Researcher: The target is an HTH cro/C1-type domain-containing protein from Alphaproteobacteria.

Target sequence: MLPVQCRMARVALNLGVRDLAVAAKVSTQTISRFERGDELKPSTIAAIRTALESAGVELIPENGGGPGVRLKKP

Starting antibody Fv, numbered sequentially along each chain: VH: EVQLQQSGPELVKPGASVKMSCKASGYTFTDYEMHWVKQKPGQGLEWIGYIDPESGNTKYNEKFKGKATLTSDKSSSTAYMELSSLTSEDSAVYYCARLQQPDYWGQGTLVTVSA VL: DIVMTQSPATLSVTPGDRVSLSCRASQSLELRLHWYRQKSHESPRLLIKYALFLESGIPSRFSGSGSGSDFTLSINSVEPEDVGVYYCQNRFSYPLTFGSGTKLEIK

All structures and binding outcomes here are computed, and none has been tested experimentally.

How does the first step, light L29I, L52I, F92W and S93Y, change binding?

Modeller: It sharply erodes predicted binding. Light L52 packs against target A23 in the starting design, while the other three only graze S54, K73 or P74. The variant has no reliable pose. Two larger aromatics may crowd the target's tail, but four simultaneous mutations leave the cause open.

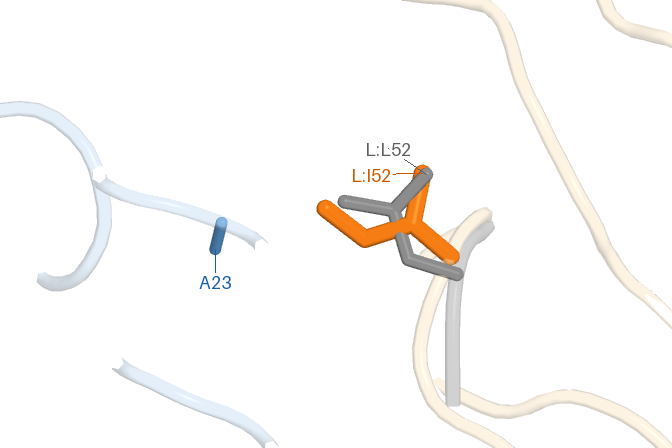
Light L52I beside target A23, with the old side chain gray, the new one orange and target residues blue. In every panel, a dashed line is a polar contact in that particular model; some don't hold up in repeat predictions, and the text doesn't count them.

Researcher: If the binder carried light L31F and R32K, would binding get stronger?

Modeller: No, it is predicted to weaken greatly. Light L31 rests on target S54, and their backbones share a hydrogen bond. Light R32 lies against A55 and G56 and hydrogen-bonds to the backbone of K72. With both replaced, the model cannot place the binder confidently. Lysine keeps the charge but lacks arginine's flat, multi-donor tip, and phenylalanine adds bulk, so either could be responsible.

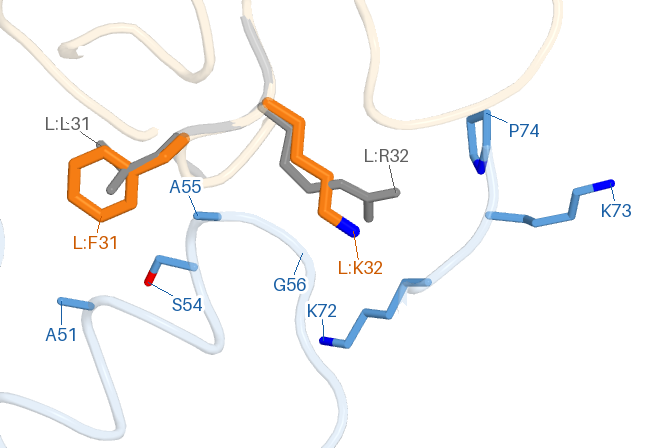
Light R32K and L31F overlaid on the earlier pose, near target S54, A55, G56 and K72.

Researcher: With heavy Y50L and light Y50V, L52S and L96N, does the binder hold on any differently?

Modeller: Yes, it loses much of its predicted hold, and its placement becomes uncertain. Light Y50 normally covers target L13 and A55, light L52 meets A23, and light L96 meets P74; heavy Y50 just brushes K73. Smaller or more polar replacements probably strip away too much nonpolar packing at once.

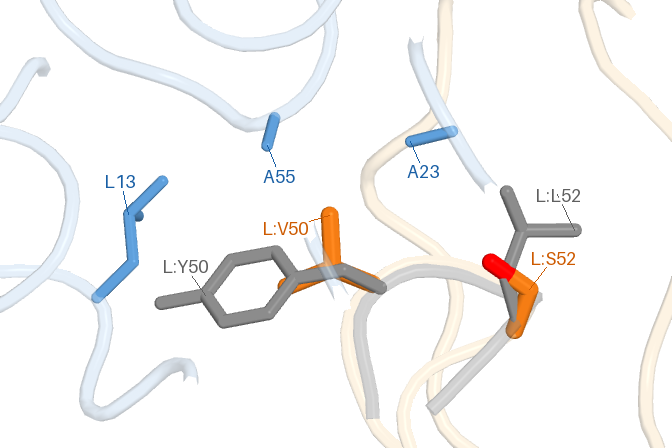
Light Y50V and L52S overlaid on the earlier pose, with target L13, A23 and A55.

Researcher: Is heavy E33M with light Y94F a gain or a loss?

Modeller: A large predicted loss. Heavy E33 forms a salt bridge with target K73, whereas uncharged methionine makes no lasting contact. Light F94 still packs on P74 as the tyrosine does, and light R32 picks up a hydrogen bond to the K73 backbone. The missing charge pair is the likelier cause, though it is not isolated.

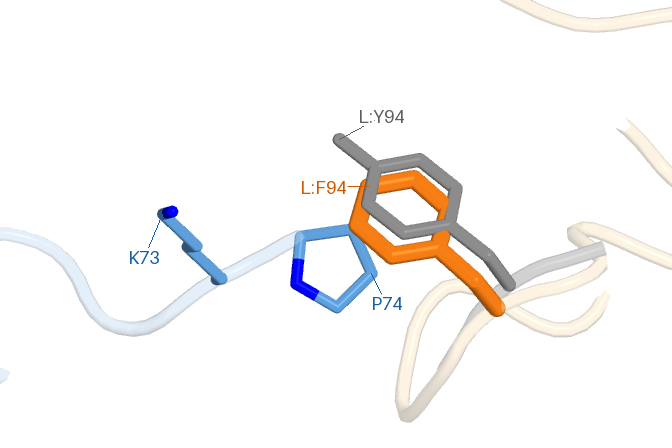
Light Y94F beside target K73 and P74.

Researcher: What do light F92Y and L96I do to binding?

Modeller: They boost predicted binding, and this variant becomes the current lead. Light 92 still only skims target K73 and P74, and light 96 still packs on P74. The differences lie nearby: light R91 hydrogen-bonds to the P74 backbone, light Y94 packs on K73, and light R32 packs on K72. Heavy Q101 gives up its hydrogen bond to the L13 backbone. Together, the mutations seem to seat the target's tail more snugly.

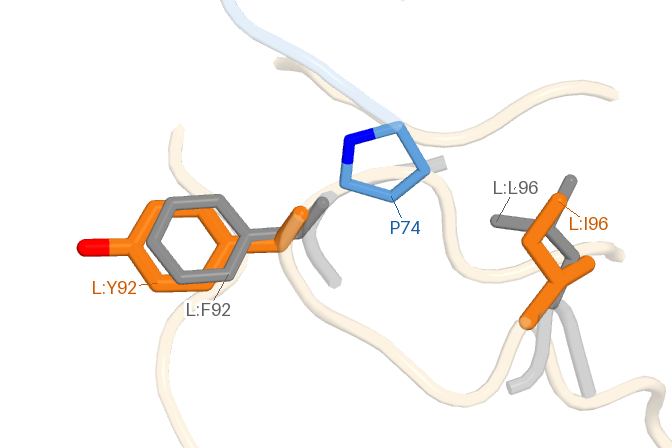
Light F92Y and L96I around target P74.

Researcher: Would light L31V and F53Y strengthen binding?

Modeller: No, the prediction falls far below the current lead, with no dependable pose. Light L31 sits against target S54, and light F53 against L15, D19 and A23. Valine is shorter and branches near the backbone, which might disturb the backbone hydrogen bond to S54. Tyrosine adds a hydroxyl that the partly nonpolar patch may not accommodate.

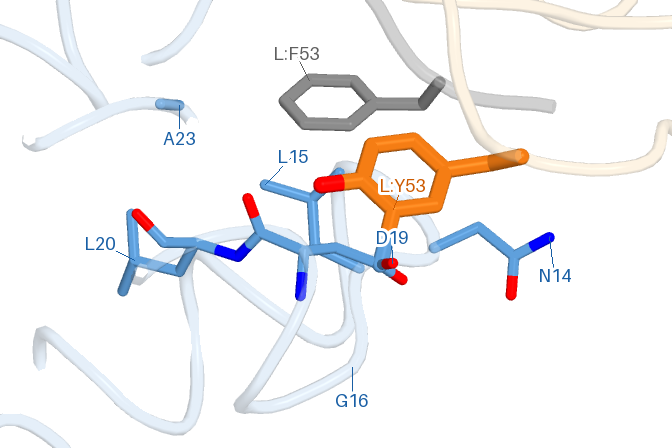
Light F53Y near target L15, D19 and A23.

Researcher: Does swapping in heavy Q101G and light E30K alter the hold?

Modeller: Not really; it is predicted to be about the same, so the current lead stays. Heavy Q101 has only a glancing contact with target L13 and N14 in this lead, so glycine gives up little. Light 30 packs on S54 as either glutamate or lysine, suggesting that this contact depends little on charge.

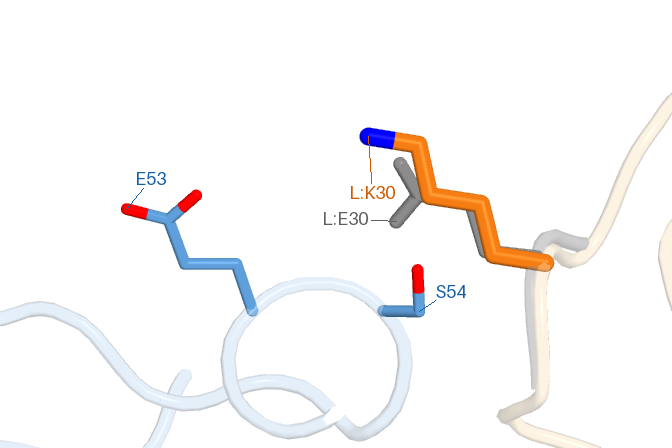
Light E30K beside target E53 and S54.

Researcher: Do light R32F and Y92F amount to a gain or a loss?

Modeller: A heavy predicted loss, leaving no trustworthy pose. In the current lead, light R32 packs on target A55, G56 and K72 and hydrogen-bonds to the K73 backbone. Phenylalanine removes a positive charge close to K72, but its ring cannot donate that bond. Light Y92F merely restores a peripheral residue that the starting design tolerates, so suspicion falls mainly on R32F.

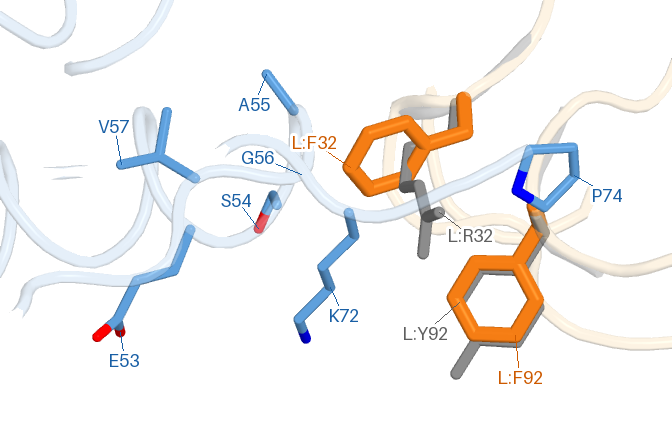
Light R32F and Y92F overlaid on the earlier pose, near target A55, G56, K72 and P74.

Researcher: How is binding affected by light E30K with F53I?

Modeller: Predicted binding improves, and both mutations enter the current lead. Light K30 keeps the packing on target S54. Light I53 retains phenylalanine's contacts with L15 and D19 but meets V22 instead of A23, while light R32 stops packing on K72. A compact, branched side chain may fit this helix face better. E30K makes no clear difference alongside heavy Q101G, which points toward F53I without isolating it.

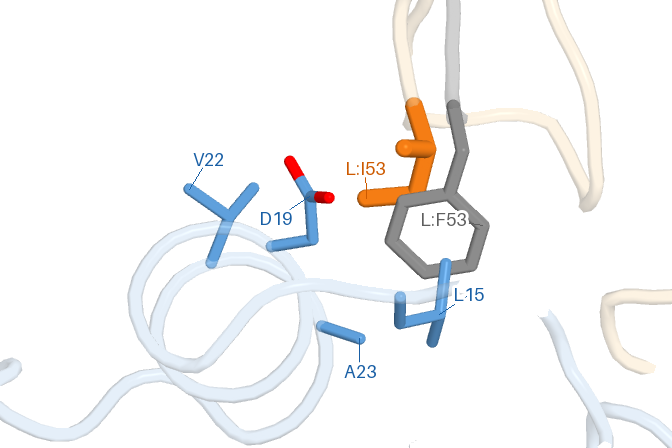
Light F53I against target L15, D19, V22 and A23.

Researcher: If the binder had heavy Q100R and light S93A, would it bind more tightly?

Modeller: No, predicted binding stays about level, and neither is kept. Heavy Q100 has no steady partner, while the longer arginine reaches target L71. Light 93 grazes P74 as either serine or alanine. An added contact evidently need not improve the interface.

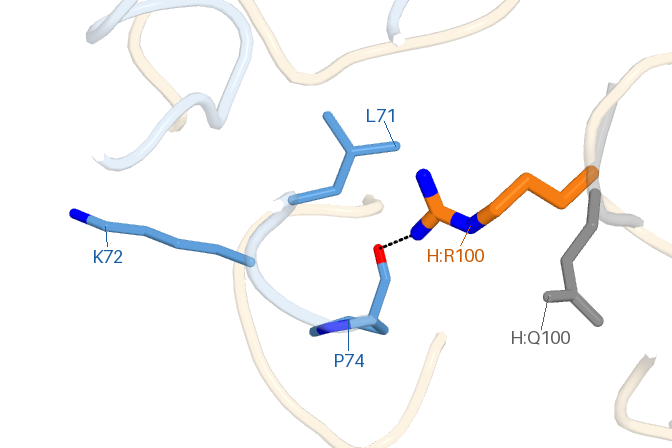
Heavy Q100R near target L71, K72 and P74.

Researcher: Is the hold any different with heavy E33D and light I53F, Y94W and I96L?

Modeller: Yes, it is predicted to loosen, so the current lead stands. Heavy D33 preserves the salt bridge to target K73, light W94 still packs on K73 and P74, and light L96 still meets P74. Light F53 shifts back from V22 to A23. However, two hydrogen bonds disappear: heavy Y50 to K73, and light R91 to the P74 backbone. Similar side chains may keep their own contacts yet unsettle their neighbours.

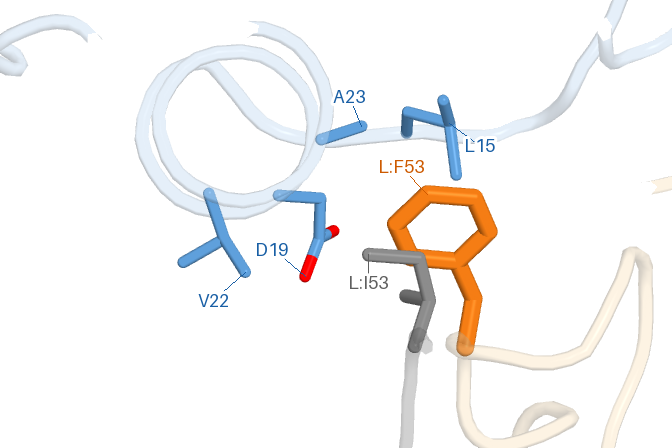
Light I53F against target L15, D19, V22 and A23.

Researcher: Where do light R32N and I96F come out, gain or loss?

Modeller: A steep predicted loss, with no convincing placement. Light R32 lies along target A55 and G56 and bonds to the K73 backbone. Asparagine can donate hydrogen bonds but is probably too short to do both jobs. At light 96, a phenylalanine ring could also crowd P74, where isoleucine fits.

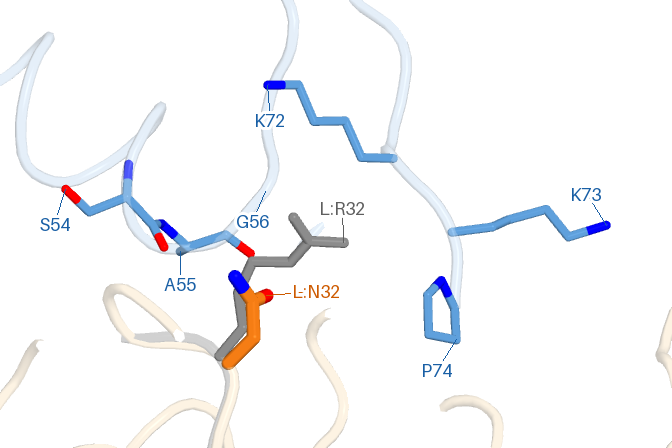
Light R32N overlaid on the earlier pose, near target A55, G56, K72 and K73.

Researcher: What happens to binding with heavy E33Y and Q101V plus light K30Y and R32L?

Modeller: It drops drastically in the prediction, and no clear pose emerges. Heavy Y33 cannot replace the salt bridge to target K73, and the light L32 side chain cannot hydrogen-bond to that residue's backbone. Losing both polar anchors plausibly matters more than altering light 30 on S54 or heavy 101 at the fringe of L13 and N14.

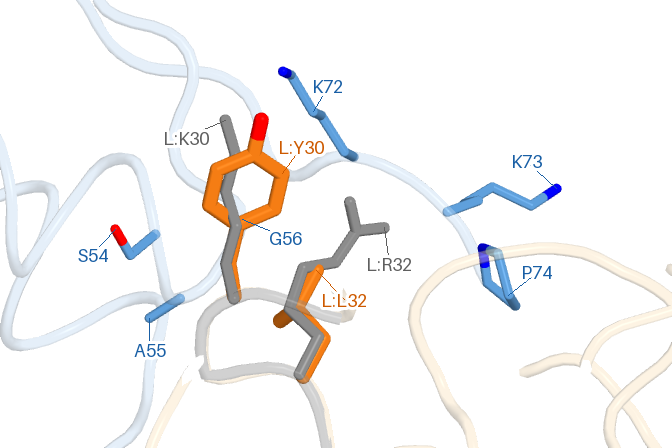
Light R32L and K30Y overlaid on the earlier pose, near target S54, A55, G56 and K73.

Researcher: Would binding be stronger with light I53R and S93G?

Modeller: No, it is expected to be much weaker, and the pose is unresolved. Light I53 packs on target L15, D19 and V22. Arginine could in principle pair with D19, but its charge may suit the leucine and valine poorly. Light S93 only brushes P74, although glycine there might make the loop too flexible.

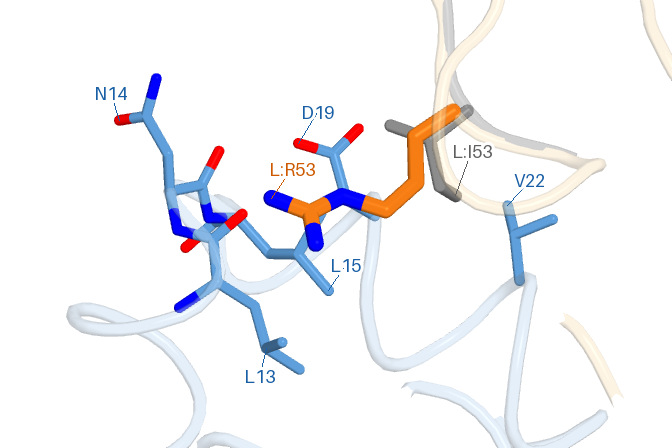
Light I53R overlaid on the earlier pose, near target L15, D19 and V22.

Researcher: Do heavy Q100R, Q101L and D103Q with light L33F change the hold?

Modeller: Yes, the variant is predicted to hold on better and becomes the current lead. Heavy L101 packs on target N14, which glutamine only grazes, and heavy R100 now just reaches L71. Heavy 103 and light 33 have no steady target contact before or after. Elsewhere, light K49 adds a hydrogen bond to N14, light Y50 gains one to the L13 backbone, and light R32 packs on K72 again. The fit around L13 and N14 seems closer, but no single mutation can take the credit.

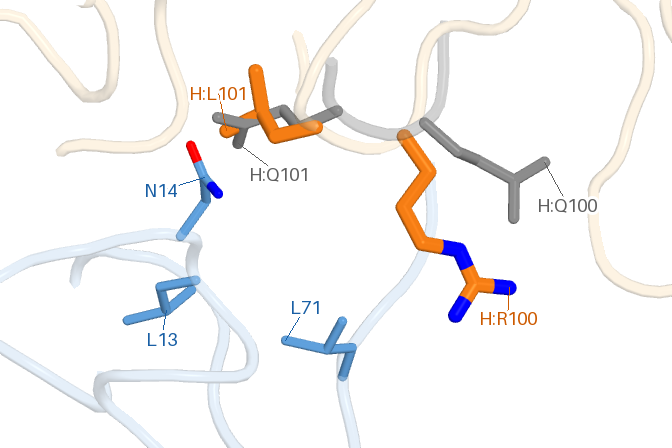
Heavy Q101L and Q100R with target L13, N14 and L71.

Researcher: Which design is best overall?

Modeller: That last variant, which has a confidently modelled interface and far better predicted binding than the start. It carries heavy Q100R, Q101L and D103Q, and light E30K, L33F, F53I, F92Y and L96I.

Final sequence: VH: EVQLQQSGPELVKPGASVKMSCKASGYTFTDYEMHWVKQKPGQGLEWIGYIDPESGNTKYNEKFKGKATLTSDKSSSTAYMELSSLTSEDSAVYYCARLRLPQYWGQGTLVTVSA VL: DIVMTQSPATLSVTPGDRVSLSCRASQSLKLRFHWYRQKSHESPRLLIKYALILESGIPSRFSGSGSGSDFTLSINSVEPEDVGVYYCQNRYSYPITFGSGTKLEIK

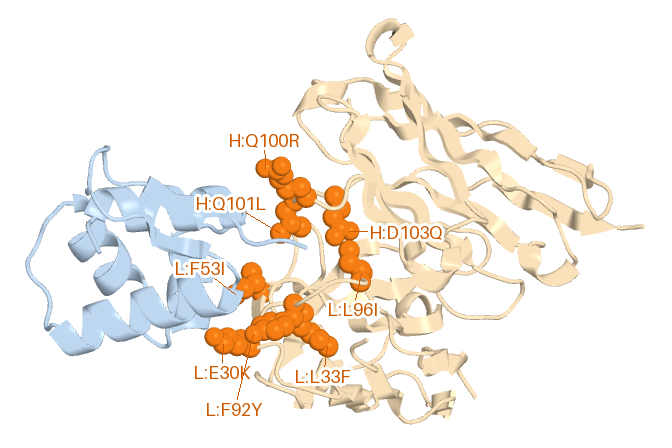
The final complex, with the target pale blue, the binder pale orange and side chains that differ from the start as orange spheres.

Researcher: What does this target want from a binder?

Modeller: At the target's tail, the predictions favor an acid at heavy 33 and tyrosine at heavy 50, both engaging K73. Light Y94 and I96 pack around P74, and light R91 bonds to its backbone. Light R32 bridges from A55 and G56 to the K73 backbone, while light L31 holds S54.

Around target L13 and N14, they favor hydrogen bonds from light Y50 and K49, with packing from light Y50 and heavy L101. The adjoining patch of L15, D19, V22 and A23 suits aliphatic side chains, light L52 and I53. Light 30 accepts either charge.

They argue against removing the acid at heavy 33, replacing light L31 or R32, putting polar groups at light 52 or 53, and adding bulky rings beside P74. Every step combines mutations, so these preferences are inferences, best supported where the pattern recurs, as at light R32.